# Recognizing an oily patch among acids: a minibinder for a Leptospira RecJ protein

A surface that mixes exposed hydrocarbon with negative charge makes two demands of a partner: it must cover the nonpolar groups closely without stranding the carboxylates away from water or a countercharge. Such a site lies on the RecJ OB domain-containing protein from Leptospira, here approached with an 89-residue minibinder. Every structure and every change in binding described below is calculated from a model of the interface, and none is measured.

Target sequence: MEQIESLISLKPEELNPNIFQELSIFEPFGHENPIPLYSIKNAKIYHTKPMTDGKHVRFRILGAPESIQCLIWNRGKDFLELISKAVSLDLWGSLEESTFRSKTSLQFVVNYFQESEN

Starting binder: SSEEEARLERMIRILAALIRDLQRDVDELEEEEEEDEDDEEARRRGRERRARRIAWIDKVANHFAGDADNPEMGALLRRLAKLRRRLLQ

Co-folded model of the target and the binder:
Amino acid sequence: MEQIESLISLKPEELNPNIFQELSIFEPFGHENPIPLYSIKNAKIYHTKPMTDGKHVRFRILGAPESIQCLIWNRGKDFLELISKAVSLDLWGSLEESTFRSKTSLQFVVNYFQESEN
Amino acid sequence: SSEEEARLERMIRILAALIRDLQRDVDELEEEEEEDEDDEEARRRGRERRARRIAWIDKVANHFAGDADNPEMGALLRRLAKLRRRLLQ
Repeated sequence: MEQIESLISLKPEELNPNIFQELSIFEPFGHENPIPLYSIKNAKIYHTKPMTDGKHVRFRILGAPESIQCLIWNRGKDFLELISKAVSLDLWGSLEESTFRSKTSLQFVVNYFQESEN
Repeated sequence: SSEEEARLERMIRILAALIRDLQRDVDELEEEEEEDEDDEEARRRGRERRARRIAWIDKVANHFAGDADNPEMGALLRRLAKLRRRLLQ
């Protein structure tokens, strides 16, 4: 899990539609052209909301645009426990669009996380 | 501008990562073709994959052609040209 190569490190403010639009030149993404993973180091987490009895969570990153929702699937309980103790987290994920009732929003879907080193 | 420089740096990092993935995909495709030379359906799928990758390379290379004087982008464009040549074989 710690061997995540080819990552692009971003600052929280770079999690925005402009970065997502920049990726469009590399479309289509799929089995033969996977979406790149981004890393955000030393992220400060806030506004955490559990879903499905804590199985999943949504949250925000301090300094990122308010329109960006962060999501963790299936490891919500591990995440909730960690943020109760950690000052900051390192996050690895991808930017994805979500469309609901013809409204498109941008999400940061986190695949890996760990406590930041001091 | 500094915004334009920051954008180019990000695009270079992204493209470099995608080229590494593309190189692995081409290596695997060539290996599969050696193993499946008598399987017409497999050869047809390989030809289609090659065509899609060439089109992708041409689109990306054309988009960044104006940035070729940047040494890092120039190197990436040369790597794309090399992979394109392999896909034509």

On the target, Ile19, Leu23, Ile25 and Phe26 form a helical, nonpolar face, flanked by Ile8 and the loop residues Pro34 and Pro36. Glu14, Glu22 and Glu32 supply charge. The binder meets this surface with two helices. Each round mutates the parent, meaning the best binder so far.

## Round 1: tyrosine in place of Leu15, isoleucine in place of Asp21

In the binder's first helix, Leu15 rests against target Phe26, while Asp21 grazes target Pro34. Together the mutations are predicted to weaken binding greatly. The variant has no reliable placement on the target, so its contacts cannot be read. Tyrosine may be too bulky for the space, but either mutation could be responsible.

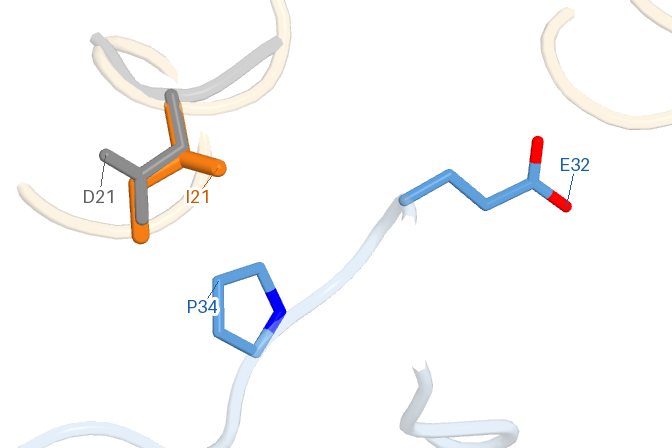
Isoleucine in place of Asp21, overlaid on the parent's pose near target Glu32 and Pro34, with the old side chain gray, the new one orange and target residues blue. Each close-up shows one of several predicted models, with close polar atoms joined by dashes; some don't hold up in repeat predictions, and the text doesn't count them.

## Round 2: phenylalanine in place of Met11, glycine in place of Arg13

Further toward the start of that helix, Met11 touches target Glu22 and Phe26, and Arg13 leans on target Ile8. The calculation favors the pair, and the variant becomes the parent. Phe11 keeps the methionine's partners and reaches target Ile25, while Gly13 only brushes target Leu7 and Ile8. A flat ring may cover the nonpolar face better, and losing the arginine may relieve crowding, though the effects are not separated.

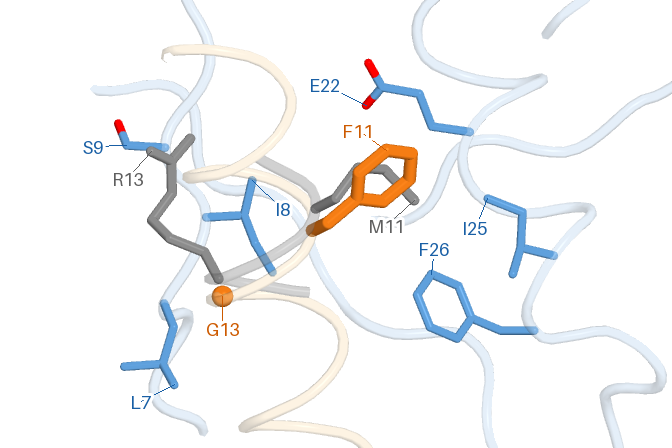
Phenylalanine in place of Met11 and glycine in place of Arg13, with target Leu7, Ile8, Glu22, Ile25 and Phe26.

## Round 3: asparagine in place of Asp25, leucine in place of Phe64

Binder Asp25 makes glancing contact with target Glu32, and Phe64, in the second helix, lies against target Ile25 and Phe26. This combination is strongly disfavored by the calculation. Leu64 keeps the same partners, and Asn25 skims target His31 and Glu32. Binder Arg7 and Phe11 even gain contacts with target Glu22 and Leu23, respectively, so the contacts alone do not explain the loss.

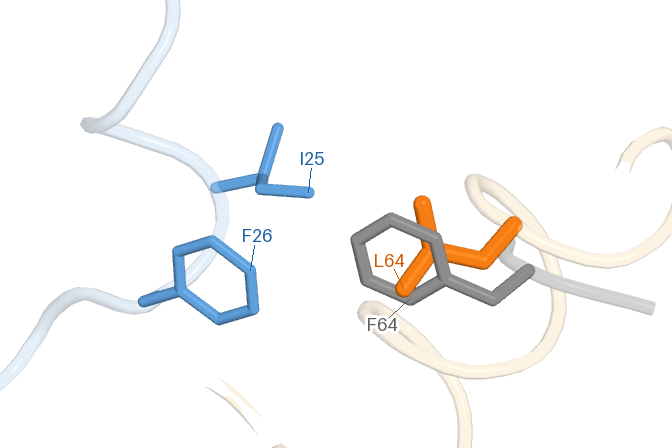
Leucine in place of Phe64, beside target Ile25 and Phe26.

## Round 4: tyrosine in place of Leu15, alanine in place of Leu18

Both leucines press on target Phe26 from the first helix. Replacing them is predicted to impair binding severely, and no dependable pose emerges. Alanine would remove nonpolar surface, while tyrosine would add bulk and a hydroxyl. Tyr15 has now appeared in two strongly disfavored variants, which makes it suspect, although never on its own.

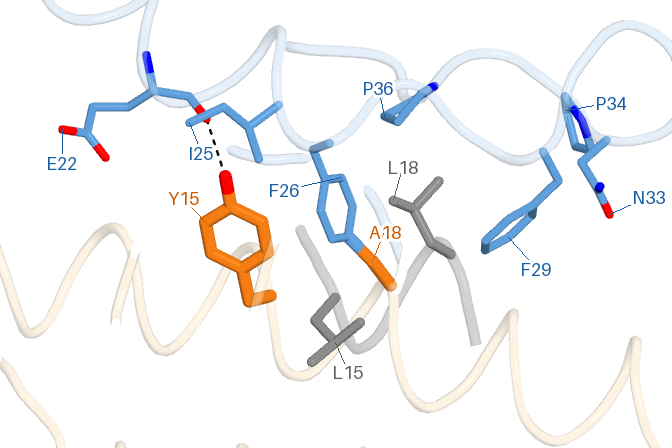
Alanine in place of Leu18 and tyrosine in place of Leu15, around target Phe26 and neighbors including Ile25 and Pro34.

## Round 5: aspartate in place of Arg52

From the second helix, Arg52 forms a salt bridge with target Glu32. This single mutation is predicted to weaken binding sharply. Asp52 holds no lasting contact with the target, and a new contact between binder Arg7 and target Glu22 does not compensate. The likely cause is electrostatic, since an attractive pair gives way to like charges.

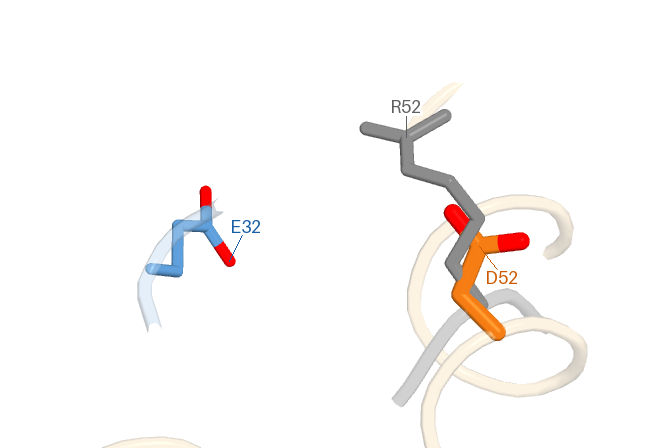
Aspartate in place of Arg52, with target Glu32.

## Round 6: histidine in place of Arg24, leucine in place of Phe64

Arg24, in the first helix, has no stable partner on the target, whereas Phe64 covers target Ile25 and Phe26. The calculation heavily disfavors the variant and cannot place it with confidence. Leu64 is shared with round 3, suggesting that leucine cannot stand in for the broad aromatic ring, though His24 may contribute.

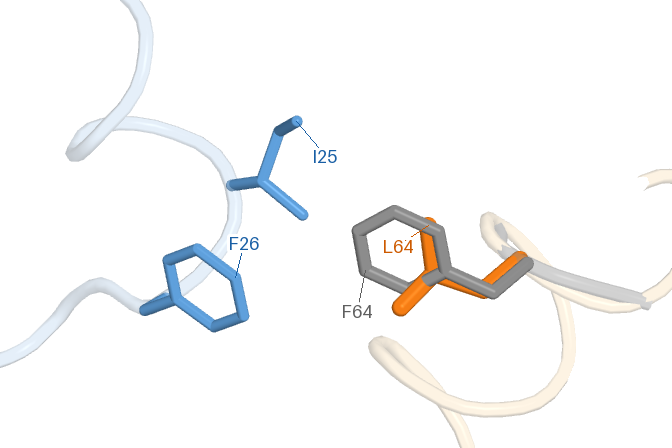
Leucine in place of Phe64, overlaid on the parent's pose beside target Ile25 and Phe26.

## Round 7: glutamate in place of Arg10 and of Arg52

Binder Arg10 lies along target Ile19 and pairs with target Glu22, while Arg52 pairs with target Glu32. Reversing both charges is predicted to impair binding greatly. The modelled complex is too uncertain to inspect, but repulsion between carboxylates is a plausible cause. That agrees with round 5, without revealing how much position 10 adds.

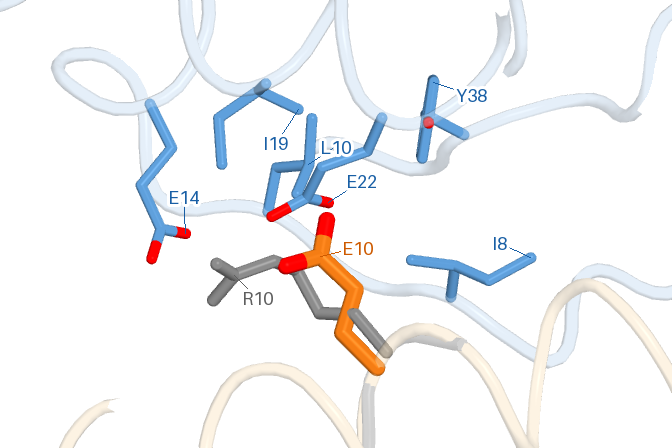
Glutamate in place of Arg10, overlaid on the parent's pose near target Glu14, Ile19 and Glu22.

## Round 8: lysine in place of Arg20, glutamate in place of Val60

Arg20, in the first helix, just reaches target Glu5 and Leu7, and Val60, in the second, touches target Phe26. The pair is disfavored by the calculation. Lys20 finds no regular partner. Glu60 still meets Phe26, but binder Trp56 loses its packing against that ring, and binder Ile14 loses target Leu23, although Arg7 gains target Glu22. A longer, charged side chain probably disturbs this nonpolar cluster, but the lysine may share the cost.

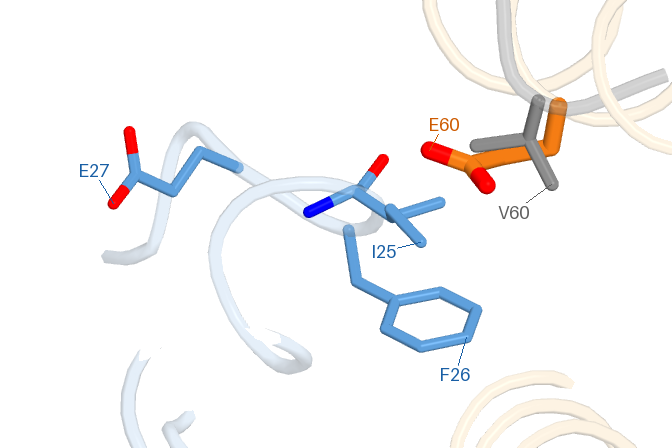
Glutamate in place of Val60, with target Ile25, Phe26 and Glu27.

## Round 9: asparagine in place of Asp25

Binder Asp25, at the fringe of target Glu32, now changes alone. The mutation is predicted to strengthen binding and is carried forward. Asn25 settles against Glu32 and hydrogen-bonds to its backbone, although binder Arg53 gives up its packing and salt bridge with that residue. The amide probably helps by removing a repelling charge and offering a hydrogen-bond donor. Because round 3 had the same parent, its loss now points to Leu64.

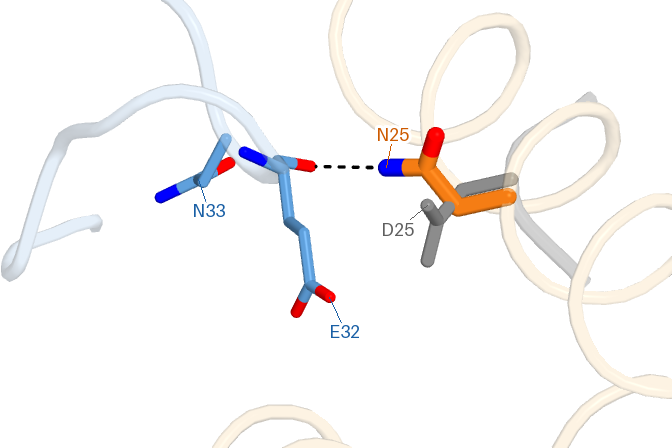
Asparagine in place of Asp25, with target Glu32 and Asn33.

## Round 10: asparagine in place of Asp21

One helical turn away, binder Asp21 rests on target Pro34. Predicted binding is essentially unchanged by the mutation, and the parent stays. Asn21 keeps Pro34 and hydrogen-bonds to the backbone of target Glu32, while binder Phe64 picks up target Ile25. An added hydrogen bond need not bring a net gain, perhaps because it replaces one made with water.

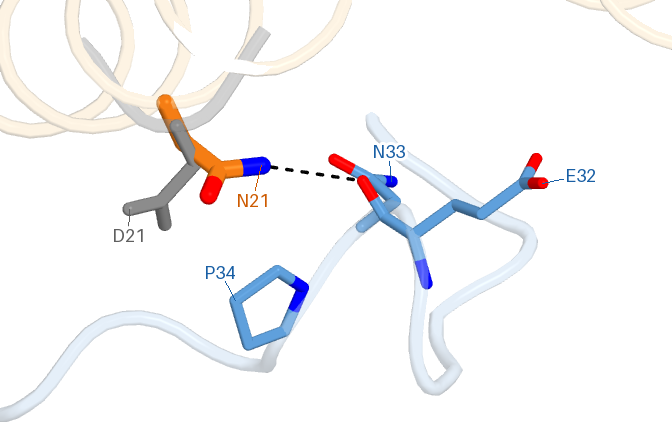
Asparagine in place of Asp21, with target Glu32, Asn33 and Pro34.

## Round 11: tryptophan in place of Val60

Binder Val60 presents a small, branched side chain to target Phe26. Enlarging it is predicted to weaken binding. Trp60 touches Phe26, but binder Leu15 and Trp56 lose their packing there, and Trp56 also loses its hydrogen bond to the Phe26 backbone. New contacts, from binder Phe11 to target Ile25 and from Trp56 to target Glu32, do not make up for this. As with glutamate, a side chain larger than valine seems to displace its neighbors.

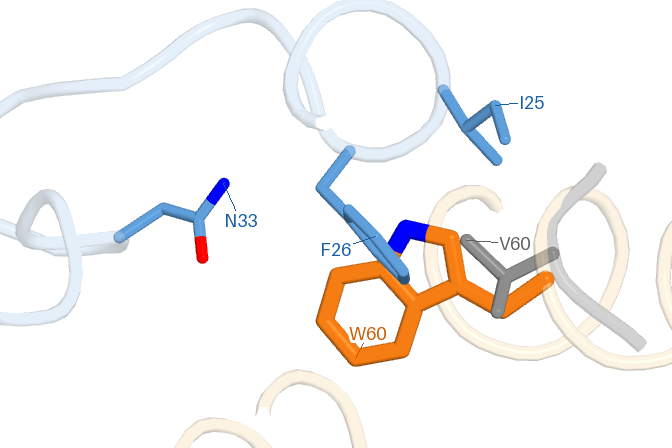
Tryptophan in place of Val60, with target Ile25, Phe26 and Asn33.

## Round 12: glutamine in place of Glu9, phenylalanine in place of Ala17

In the first helix, Glu9 has no persistent target contact, and Ala17 scarcely meets target Leu7. These mutations are predicted to improve binding, and both enter the parent. Gln9 remains out of contact, whereas Phe17 lies against target Pro34 and Pro36, and binder Phe64 gains target Ile25. Aromatic rings pair well with proline rings, making this a likely source of the gain, but removing a negative charge near an acidic target may also help.

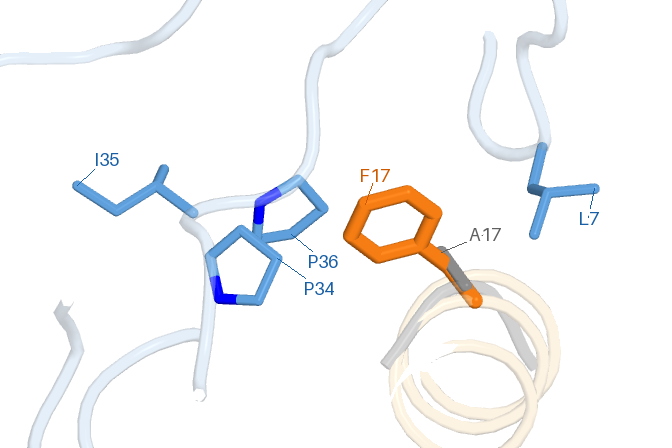
Phenylalanine in place of Ala17, with target Leu7, Pro34, Ile35 and Pro36.

## Round 13: lysine in place of Gly13, alanine in place of Arg53

Binder Gly13 lightly touches target Leu7 and Ile8, and Arg53 lightly touches target Glu32 and Asn33. The calculation disfavors the variant. Lys13 leans on Ile8, Ala53 is out of contact, and binder Arg10 loses its salt bridge with target Glu14. A long cation at position 13 may interfere with Arg10, consistent with round 2, or the charge lost near Glu32 may matter.

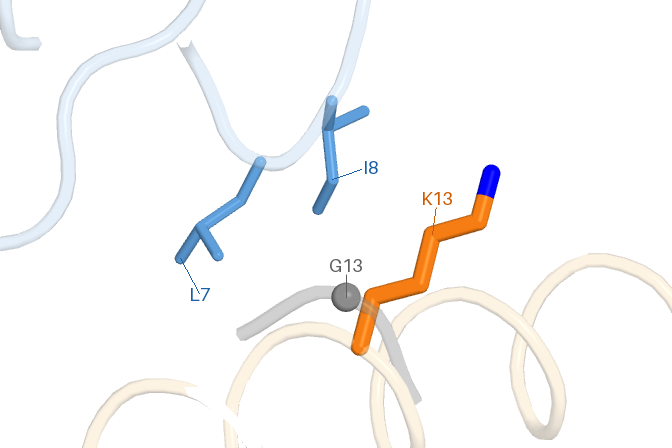
Lysine in place of Gly13, with target Leu7 and Ile8.

## Round 14: isoleucine in place of Leu29, proline in place of Glu37

Neither Leu29, in the binder's first helix, nor Glu37, in a loop, keeps contact with the target. Binding is predicted to stay about the same, so the parent is retained. The new residues also lie clear of the target, which probably explains the tolerance.

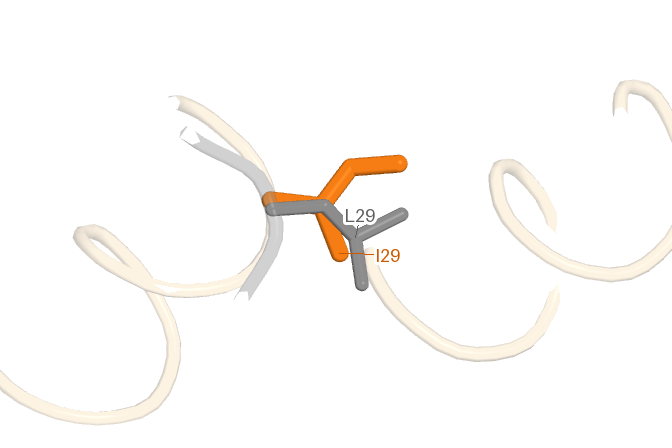
Isoleucine in place of Leu29, with no target residue near enough to be drawn.

## Round 15: methionine in place of Arg7 and of Ile14

Binder Arg7 grazes target Glu22, while Ile14 nestles among target Ile8, Leu23, Phe26 and Pro36. The two methionines are predicted to impair binding. Met7 still grazes Glu22, and Met14 keeps its other partners but loses Leu23. A flexible chain may fill this hollow less well than branched isoleucine, though the lost positive charge could also count.

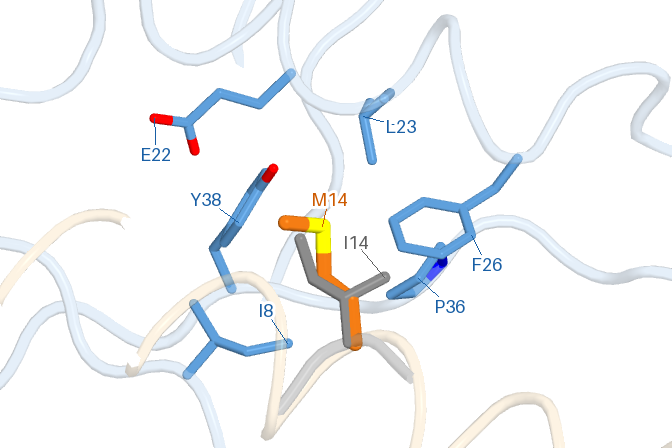
Methionine in place of Ile14, among target Ile8, Leu23, Phe26 and Pro36.

## Round 16: glutamine in place of Arg20

In the current parent, Arg20 forms a salt bridge with target Glu5. The calculation is nearly indifferent to this mutation, and it is not kept. Gln20 makes no lasting target contact, suggesting that this peripheral ion pair is worth little, perhaps because water screens it.

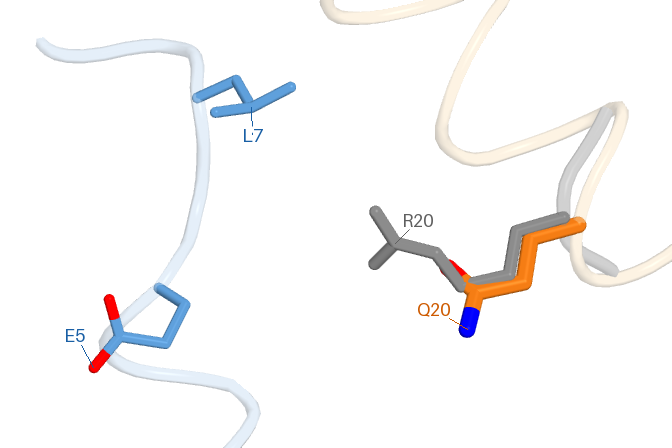
Glutamine in place of Arg20, with target Glu5 and Leu7.

## Round 17: lysine in place of Arg10

Binder Arg10 lies against target Ile8 and Ile19 and bridges target Glu14 and Glu22. Although the charge is conserved, the mutation is predicted to weaken binding greatly. Lys10 retains only the Glu14 salt bridge, and binder Phe64 loses target Ile25. Positive charge alone appears insufficient: arginine's broad, flat guanidinium can span carboxylates and lie against hydrocarbon in a way that lysine's ammonium group cannot easily match.

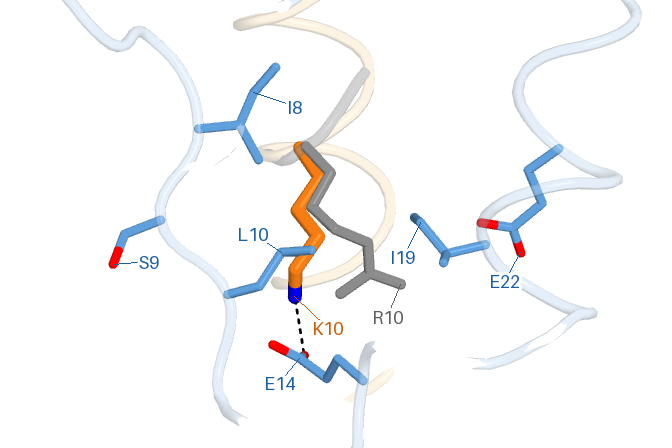
Lysine in place of Arg10, with target Ile8, Glu14, Ile19 and Glu22.

## The resulting binder

The best design is the parent from round 12, carrying Gln9, Phe11, Gly13, Phe17 and Asn25. It is predicted to bind far more strongly than the starting design, and its interface is modelled with confidence.

Final binder: SSEEEARLQRFIGILAFLIRDLQRNVDELEEEEEEDEDDEEARRRGRERRARRIAWIDKVANHFAGDADNPEMGALLRRLAKLRRRLLQ

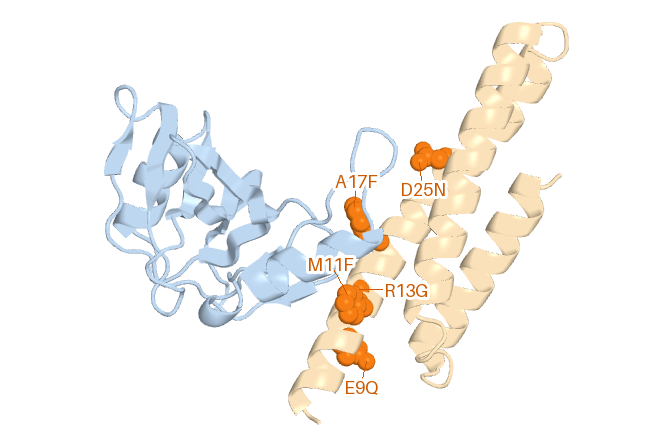
The final complex, with the target pale blue, the binder pale orange and side chains that differ from the start as orange spheres.

## What this target asks of a binder

The predictions favor a closely fitted nonpolar shell around target Phe26, built from binder Phe11, Ile14, Leu15, Leu18, Trp56, Val60 and Phe64. Within it, they prefer an aromatic ring at position 64 and a small side chain at 60. Trp56 and Lys59 add hydrogen bonds to the target backbone, and His63 covers target Ile25, though these positions remain untested. Phe17 on the target's prolines and glycine at 13 belong to favored pairs of mutations, as does Phe11.

Around this shell, the predictions favor arginine specifically at binder position 10, between target Glu14 and Glu22. Near target Glu32 they favor arginine at 52 and a neutral amide at 25. They argue against acids facing these glutamates, lysine at 10, leucine at 64, larger side chains at 60 and, less certainly, tyrosine at 15. The salt bridge at position 20 and an extra hydrogen bond at 21 make little predicted difference.